The surface covered by this nanobody lies on a bacterial stress-responsive A/B barrel domain, where one face of a helix leads through a short loop into a strand. All structures and binding effects described here were computed, and none was measured.

The target sequence: MIKHVVAFRMDKKLSADEKTDAMNKMKSLLEALPPKIDELEAAEVGINFNPTDAAFDVVLTTTHLSKEALGTYAGHPEHLEVLAYIRSVISERIVVDYEVS

The starting nanobody: QVQLQESGGGLVQAGGSLRLSCAVSGITEPPEAVYWYRQAPGKQRELVAIIYSDGKTYYADSAKGRFTISRDNTKNTVYLQMDNLKPEDTAVYYCNAEIRGKLYWGQGTQVTVSS

Computed backbone of the complex, before any changes:
């Protein structure tokens, strides 16, 4: 079983209200993906409450049955449509992929 | 500093063709992916096409069969060939590169398709 963890930093051009709206929309769109994508077992989005210099703003954790399933999810049209929105409101992302036995 | 410079936009009649270029400079390694987006007035930015570092491509339904994304690694330039253009393709076209997780945007190039 694979965990795919992505942290996002929001674009600094966003106002505080725009940032809040964007993070909520990201959460809604991402967490709606599992019923649309067979290779995506679960998706959980957390919004950071503790803003420090090292902090990112949003974290996504997805679950996949295999490395192959993760690859299929990454290129899936439903995921790419959501990613198109996300990339319009973020400045940076970092990724960790790990196995869970 | 990483910079993206778009070119090749302009006014074209319906049925015509344009080739957009996105030159990426200030890099020590090729981008992991380069994206073309477009934004029509009053609409959200939408994905058009992607080219990955391994050469794989993706096309949105609106672009499939008419647009071709390609790259020249010797020039760090990505192209969007747009054929059989329609008035609905009128938009500002943006390139976006992801380099070590950071997103970089070009300034955009206007494409206007007249009927």
């Amino acid at each position: 079983m694979i965990k795919h963890v992505v942290a996002f930093r929001m674009d600094k051009k966003l106002s505080a209200d725009e940032k809040t709206d964007a993070m909520n929309k990201m959460k809604s769109l991402l967490e709606a993906l599992p019923p649309k994508i067979d290779e995506l077992e679960a998706a959980e989005v957390g919004i950071n409450f503790n803003p420090t210099d090292a902090a990112f703003d949003v974290v996504l954790t997805t679950t996949h049955l295999s490395k192959e399933a993760l690859g299929t999810y990454a290129g899936h049209p439903e995921h790419l449509e959501v990613l198109a929105y996300i990339r319009s409101v973020i400045s940076e992302r970092i990724v960790v992929d790990y196995e869970v036995s | 500093q990483v910079q993206l410079q778009e070119s090749g936009g302009g006014l074209v009649q319906a049925g015509g063709s344009l080739r957009l270029s996105c030159a990426v400079s200030g890099i020590t390694e090729p981008p992991e992916a380069v994206y073309w987006y477009r934004q029509a007035p009053g609409k959200q930015r939408e994905l058009v096409a992607i080219i990955y570092s391994d050469g794989k491509t993706y096309y949105a339904d609106s672009a499939k069969g008419r647009f071709t994304i390609s790259r020249d690694n010797t020039k760090n330039t990505v192209y969007l060939q747009m054929d059989n253009l329609k008035p609905e393709d009128t938009a500002v076209y943006y390139c976006n590169a992801e380099i070590r997780g950071k997103l970089y945007w070009g300034q955009g190039t206007q494409v206007t398709v007249s009927s």

Residues are numbered sequentially along each chain, without an antibody numbering scheme. The target's helix presented Pro77, Leu80, Glu81, Ala84, Arg87 and Ser88, followed by Ile90 in the loop and Ser91, Glu92 and Arg93 in the strand. Each trial mutated the baseline, the best design up to that point.

Trial 1 made K102N and L103Q in the binder's CDR3. Lys102 had rested against target Glu92, while Leu103 lay against Arg87, Ile90 and Ser91 and shared a backbone hydrogen bond with Ser91. Predicted affinity fell sharply, and no reliable binding arrangement emerged. Losing a positive charge beside Glu92 or putting a polar amide against Ile90 could each have been responsible.

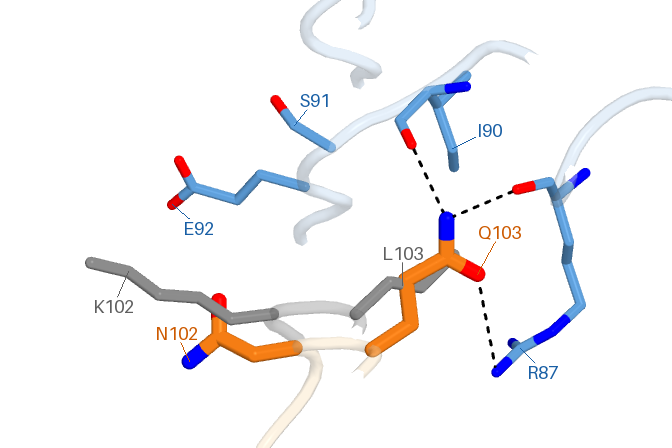
L103Q and K102N near target Arg87, Ile90, Ser91 and Glu92, with old side chains gray, new ones orange and target residues blue. Dashes in these pictures mark polar contacts in a single prediction; only those that persist from model to model count as bonds in the text.

Trial 2 paired Y52F in CDR2, where the tyrosine only grazed target Leu80, with L103I, replacing the same leucine beside Ile90. Predicted affinity rose, and both mutations entered the baseline. Phe52 settled against Leu80, and Ile103 kept the Ile90 and Ser91 contacts, backbone bond included, though not the one with Arg87. Binder Tyr58 also gained contact with Pro77 and Glu81. Dropping a hydroxyl may suit the nonpolar Leu80, and β-branched isoleucine favors strand geometry, but their contributions could not be separated.

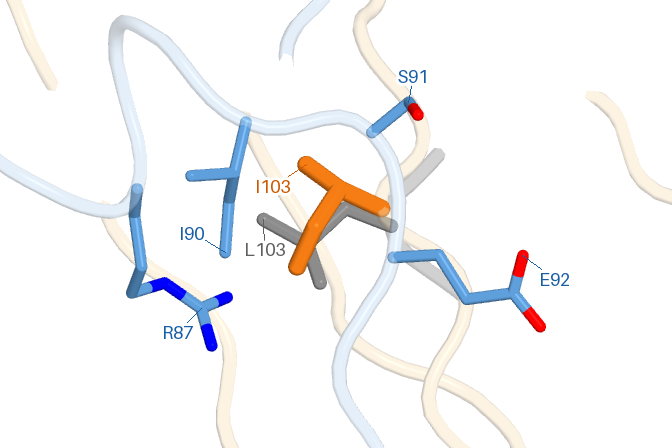
L103I beside target Arg87, Ile90, Ser91 and Glu92.

Trial 3 combined Y58W in CDR2 with A97P in CDR3. Tyr58 had covered target Pro77, Leu80 and Glu81 and hydrogen-bonded to Glu81, whereas Ala97 merely brushed Arg87. The pair lowered predicted affinity. Trp58 retained only Leu80, and Pro97 stayed marginal. The larger ring, lacking a hydroxyl, probably fitted this site less well, although proline may also have strained the CDR3 backbone.

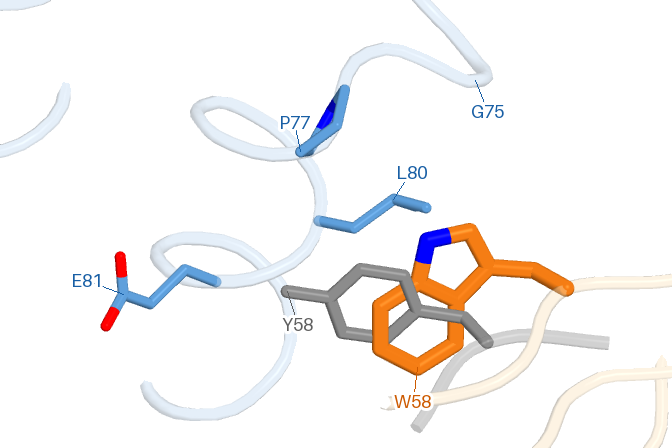
Y58W with target Gly75, Pro77, Leu80 and Glu81.

Trial 4 introduced E29S in CDR1, at a glutamate with no persistent target contact. Predicted affinity held about level, and the baseline stayed. The serine made no lasting contact either, so the charge here seemed to matter little.

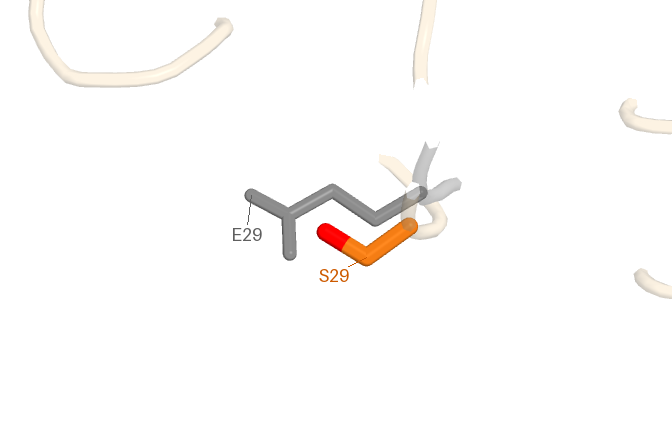
E29S, with no target residue near enough to draw.

In trial 5, CDR3 received E98Q and I103Y. Glu98 had formed salt bridges with target Arg87 and Arg93, and Ile103 had sat against Ile90 and Ser91. There was a large fall in predicted affinity, and the binder could not be placed with confidence. Glutamine has roughly glutamate's shape but no charge to offer the arginines, and tyrosine may have been too bulky beside the strand.

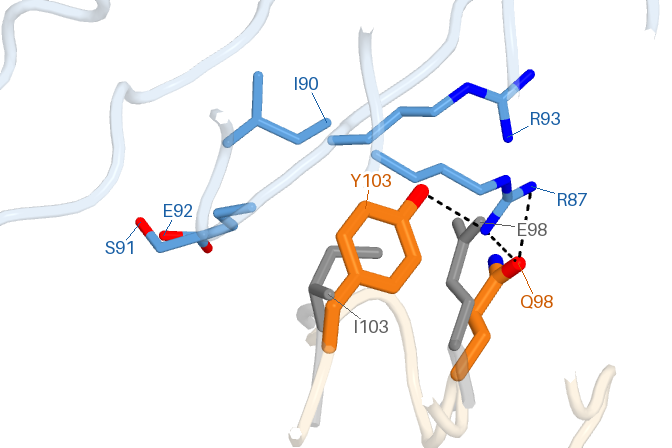
I103Y and E98Q with target Arg87, Ile90, Ser91, Glu92 and Arg93.

Trial 6 made N96G and E98T, replacing the CDR3 asparagine that hydrogen-bonded to target Arg87 and the glutamate that bridged Arg87 and Arg93. Predicted affinity dropped steeply, again without a dependable model of the complex. Glycine has no side chain and threonine is short and neutral, so the arginines presumably lost their partners.

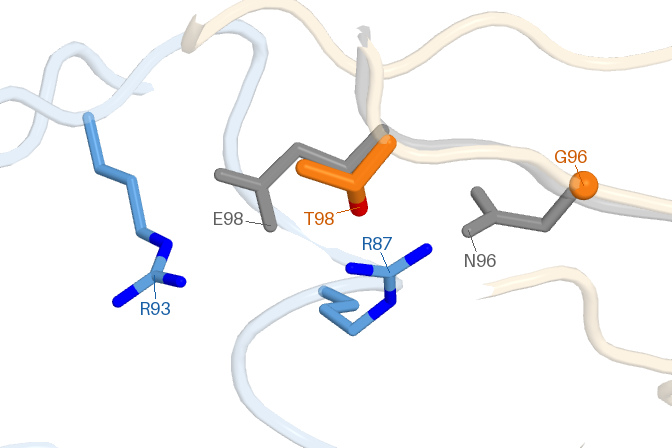
E98T and N96G near target Arg87 and Arg93, with the variant laid onto the earlier design's pose.

Trial 7 joined Y35L in CDR1 to R100K in CDR3. Tyr35 had leaned on target Ala84 and Arg87, while Arg100 had no regular partner. Predicted affinity went up, and both were carried forward. Leu35 touched Arg87 but not Ala84, and Lys100 remained unengaged. A smaller hydrophobic residue may fit more comfortably along the arginine's aliphatic stem, but the contacts did not explain the gain or assign it to either mutation.

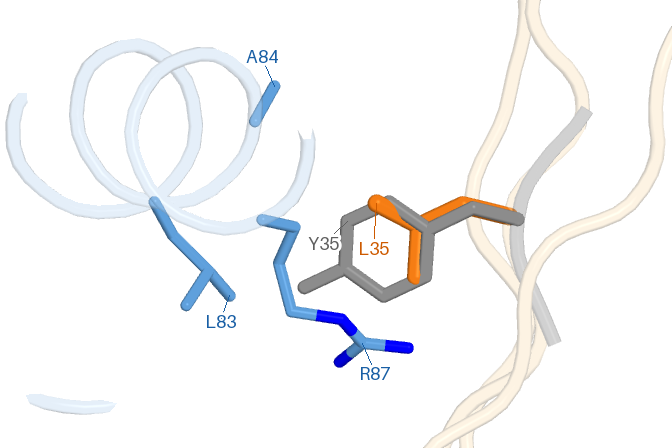
Y35L beside target Leu83, Ala84 and Arg87.

Trial 8 changed CDR2 with I50V and Y58K. Ile50 had touched target Leu80, and Tyr58 had spanned Pro77, Leu80 and Glu81. Predicted affinity fell a long way. Val50, one carbon shorter, no longer reached the target consistently, and Lys58 met only Leu80, forming no salt bridge with Glu81. Thinner coverage of the helix was the likely cost.

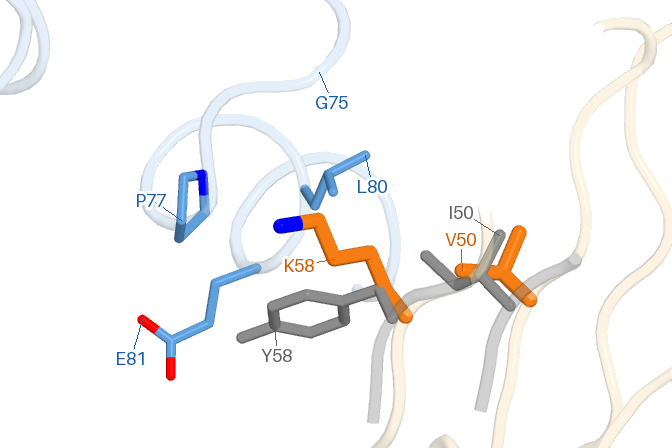
Y58K and I50V with target Gly75, Pro77, Leu80 and Glu81.

Trial 9 applied N96Y and E98Q to the binder's polar partners of target Arg87, the second of which also paired with Arg93. The result was a severe fall in predicted affinity, with no trustworthy pose. As in trials 5 and 6, the negative charge at 98 was gone, which suggested a shared cause, although it was never removed alone.

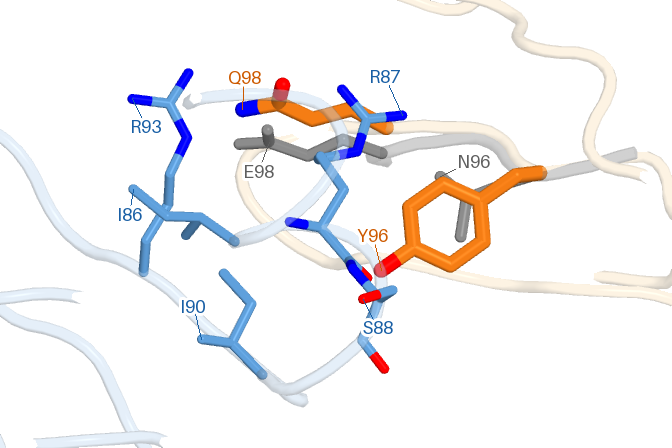
E98Q and N96Y near target Ile86, Arg87, Ser88, Ile90 and Arg93, with the variant laid onto the earlier design's pose.

Trial 10 combined I50V with K56I in CDR2. Ile50 had lain against target Leu80, while Lys56 had no stable contact. Predicted affinity declined heavily. Val50 again lost Leu80, and Ile56 found nothing to replace it. With Tyr58 unchanged this time, the result pointed toward a need for isoleucine's reach, though K56I may have contributed.

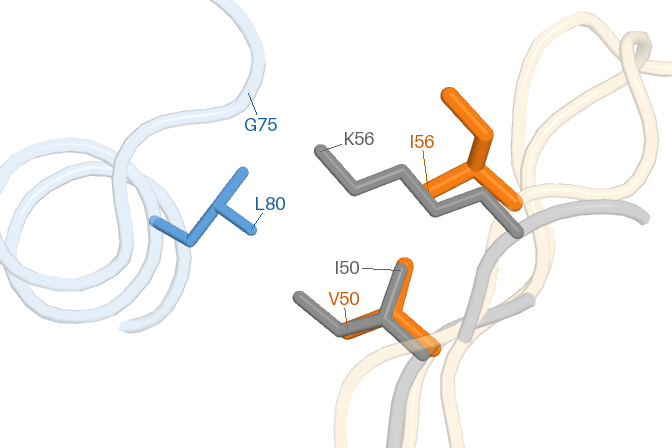
I50V and K56I with target Gly75 and Leu80.

Trial 11 repeated E29S on the current baseline, where the CDR1 glutamate still had no fixed partner. Predicted affinity was essentially unchanged. Ser29 again stayed clear of the target and was not kept.

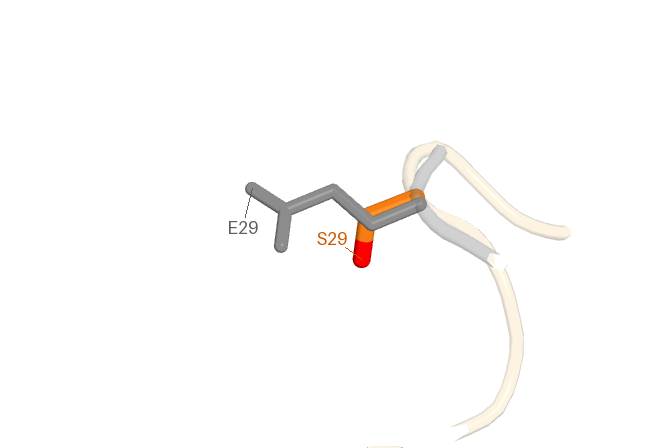
E29S, with no target residue within drawing range.

Trial 12 made Y58Q and I103L. Tyr58 had held target Pro77, Leu80 and Glu81, and Ile103 by now touched Arg87 as well as Ile90 and Ser91. Together they brought predicted affinity far down. Leu103 preserved the isoleucine's contacts, but Gln58 kept only Leu80. That made the lost ring and Glu81 hydrogen bond the likelier explanation, without clearing the leucine.

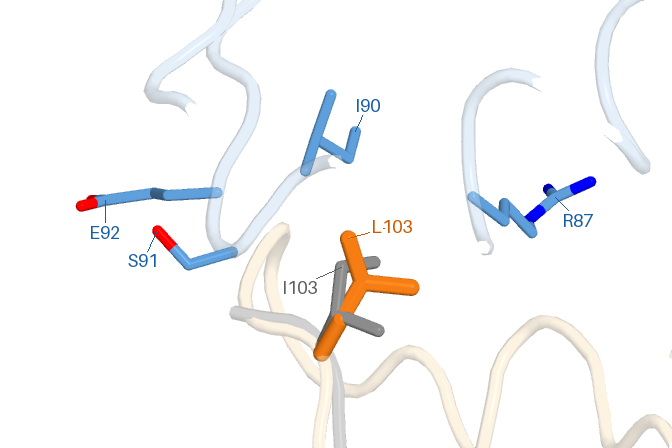
I103L beside target Arg87, Ile90, Ser91 and Glu92.

Trial 13 tested K102R alone, at the CDR3 lysine lying against target Glu92. Predicted affinity hardly moved, and the baseline kept its lysine. Arg102 made the same contact, suggesting that either long, positive side chain could serve.

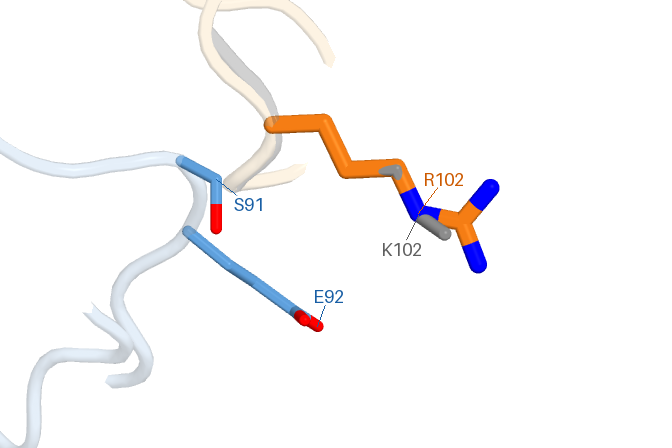
K102R next to target Ser91 and Glu92.

Trial 14 introduced A33S in CDR1, where the alanine had only skimmed target Arg87. This raised predicted affinity, and Ser33 joined the baseline. Its hydroxyl hydrogen-bonded to Arg87, while binder Leu35 gained contact with Ala84 and framework Tyr37 with Ser88. The serine probably helped by giving the arginine another polar partner with little added bulk.

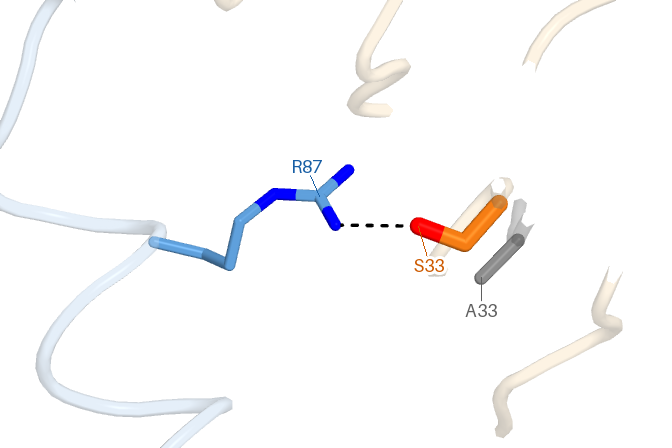
A33S beside target Arg87.

Trial 15 made S33Y, replacing that serine and its hydrogen bond to target Arg87. Predicted affinity fell. Tyr33 lay against Leu83 instead, while binder Leu35 lost Arg87 and Tyr37 lost Ser88. The long ring apparently carried its hydroxyl away from the arginine and disturbed the neighboring fit.

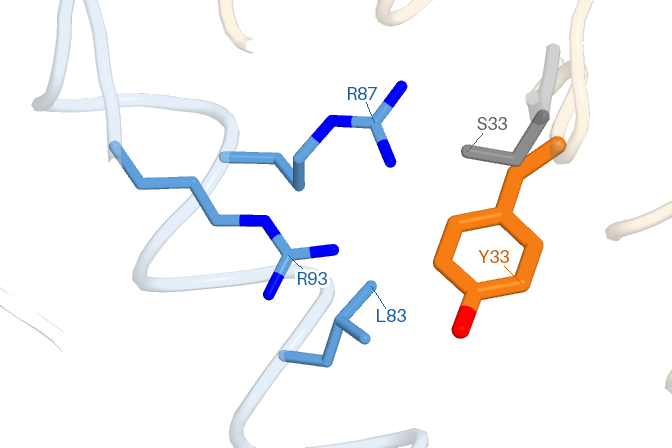
S33Y with target Leu83, Arg87 and Arg93.

Trial 16 paired Y58L with N96Y. Tyr58 had covered target Pro77, Leu80 and Glu81, and Asn96 had hydrogen-bonded to Arg87. Predicted affinity sank substantially. Leu58 touched Leu80 and Glu81 but lost Pro77 and the Glu81 hydrogen bond, while Tyr96 lay against Arg87 and bonded to its backbone. Binder Ile50 gained Ala84, but Leu35 and Tyr37 lost it, and Ile103 lost Arg87, suggesting a shifted interface. A pose survived here with Tyr96, which cast further suspicion on E98Q in trial 9.

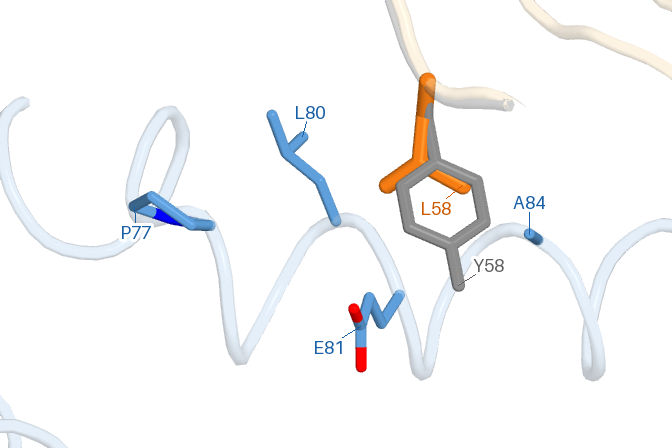
Y58L with target Pro77, Leu80, Glu81 and Ala84, with the old binder laid onto the new pose.

The best design overall came from trial 14 and carried A33S, Y35L, Y52F, R100K and L103I. Its predicted affinity was far above that of the start, and its interface was modelled with confidence.

Its sequence: QVQLQESGGGLVQAGGSLRLSCAVSGITEPPESVLWYRQAPGKQRELVAIIFSDGKTYYADSAKGRFTISRDNTKNTVYLQMDNLKPEDTAVYYCNAEIKGKIYWGQGTQVTVSS

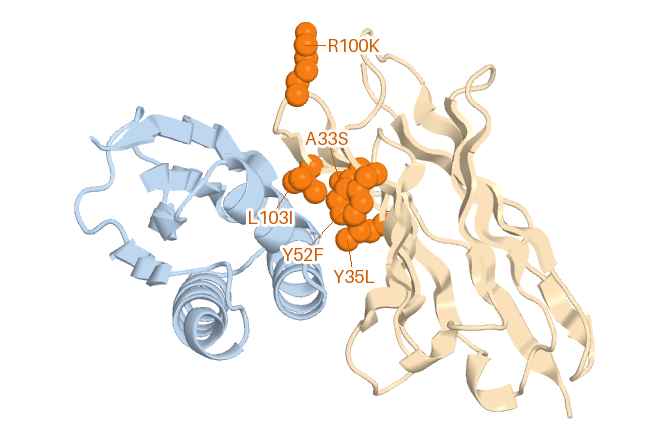
The whole final complex, with the target pale blue, the binder pale orange and side chains that differ from the start as orange spheres.

The predictions favored a binder that surrounded the target's arginines with compact polar and acidic groups. Glu98 bridged Arg87 and Arg93, Ser33 and Asn96 hydrogen-bonded to Arg87, and Glu32 formed a salt bridge with Arg93 in the final model. Along the strand, they favored backbone pairing from binder Gly101 and Ile103 to target Arg93 and Ser91, with an aliphatic residue at 103 against Ile90 and lysine or arginine at 102 beside Glu92.

On the helix, the preference was for hydrophobic cover: Phe52 and Tyr58 over target Leu80, with the tyrosine also reaching Pro77 and bonding to Glu81. Isoleucine was favored over valine at 50, although it was not among the final model's contacts. Binder Leu35, Tyr37, Leu47 and Trp105 completed the cover around Ala84 and Ser88, with Tyr37 bonding to the Ala84 backbone.

The predictions argued against a bulky ring at binder position 33 and against neutralizing Glu98, replacing Asn96 or Tyr58, shortening Ile50, or placing glutamine or tyrosine at 103. Only the first of these was tested in isolation, so the others remain inferences from paired mutations.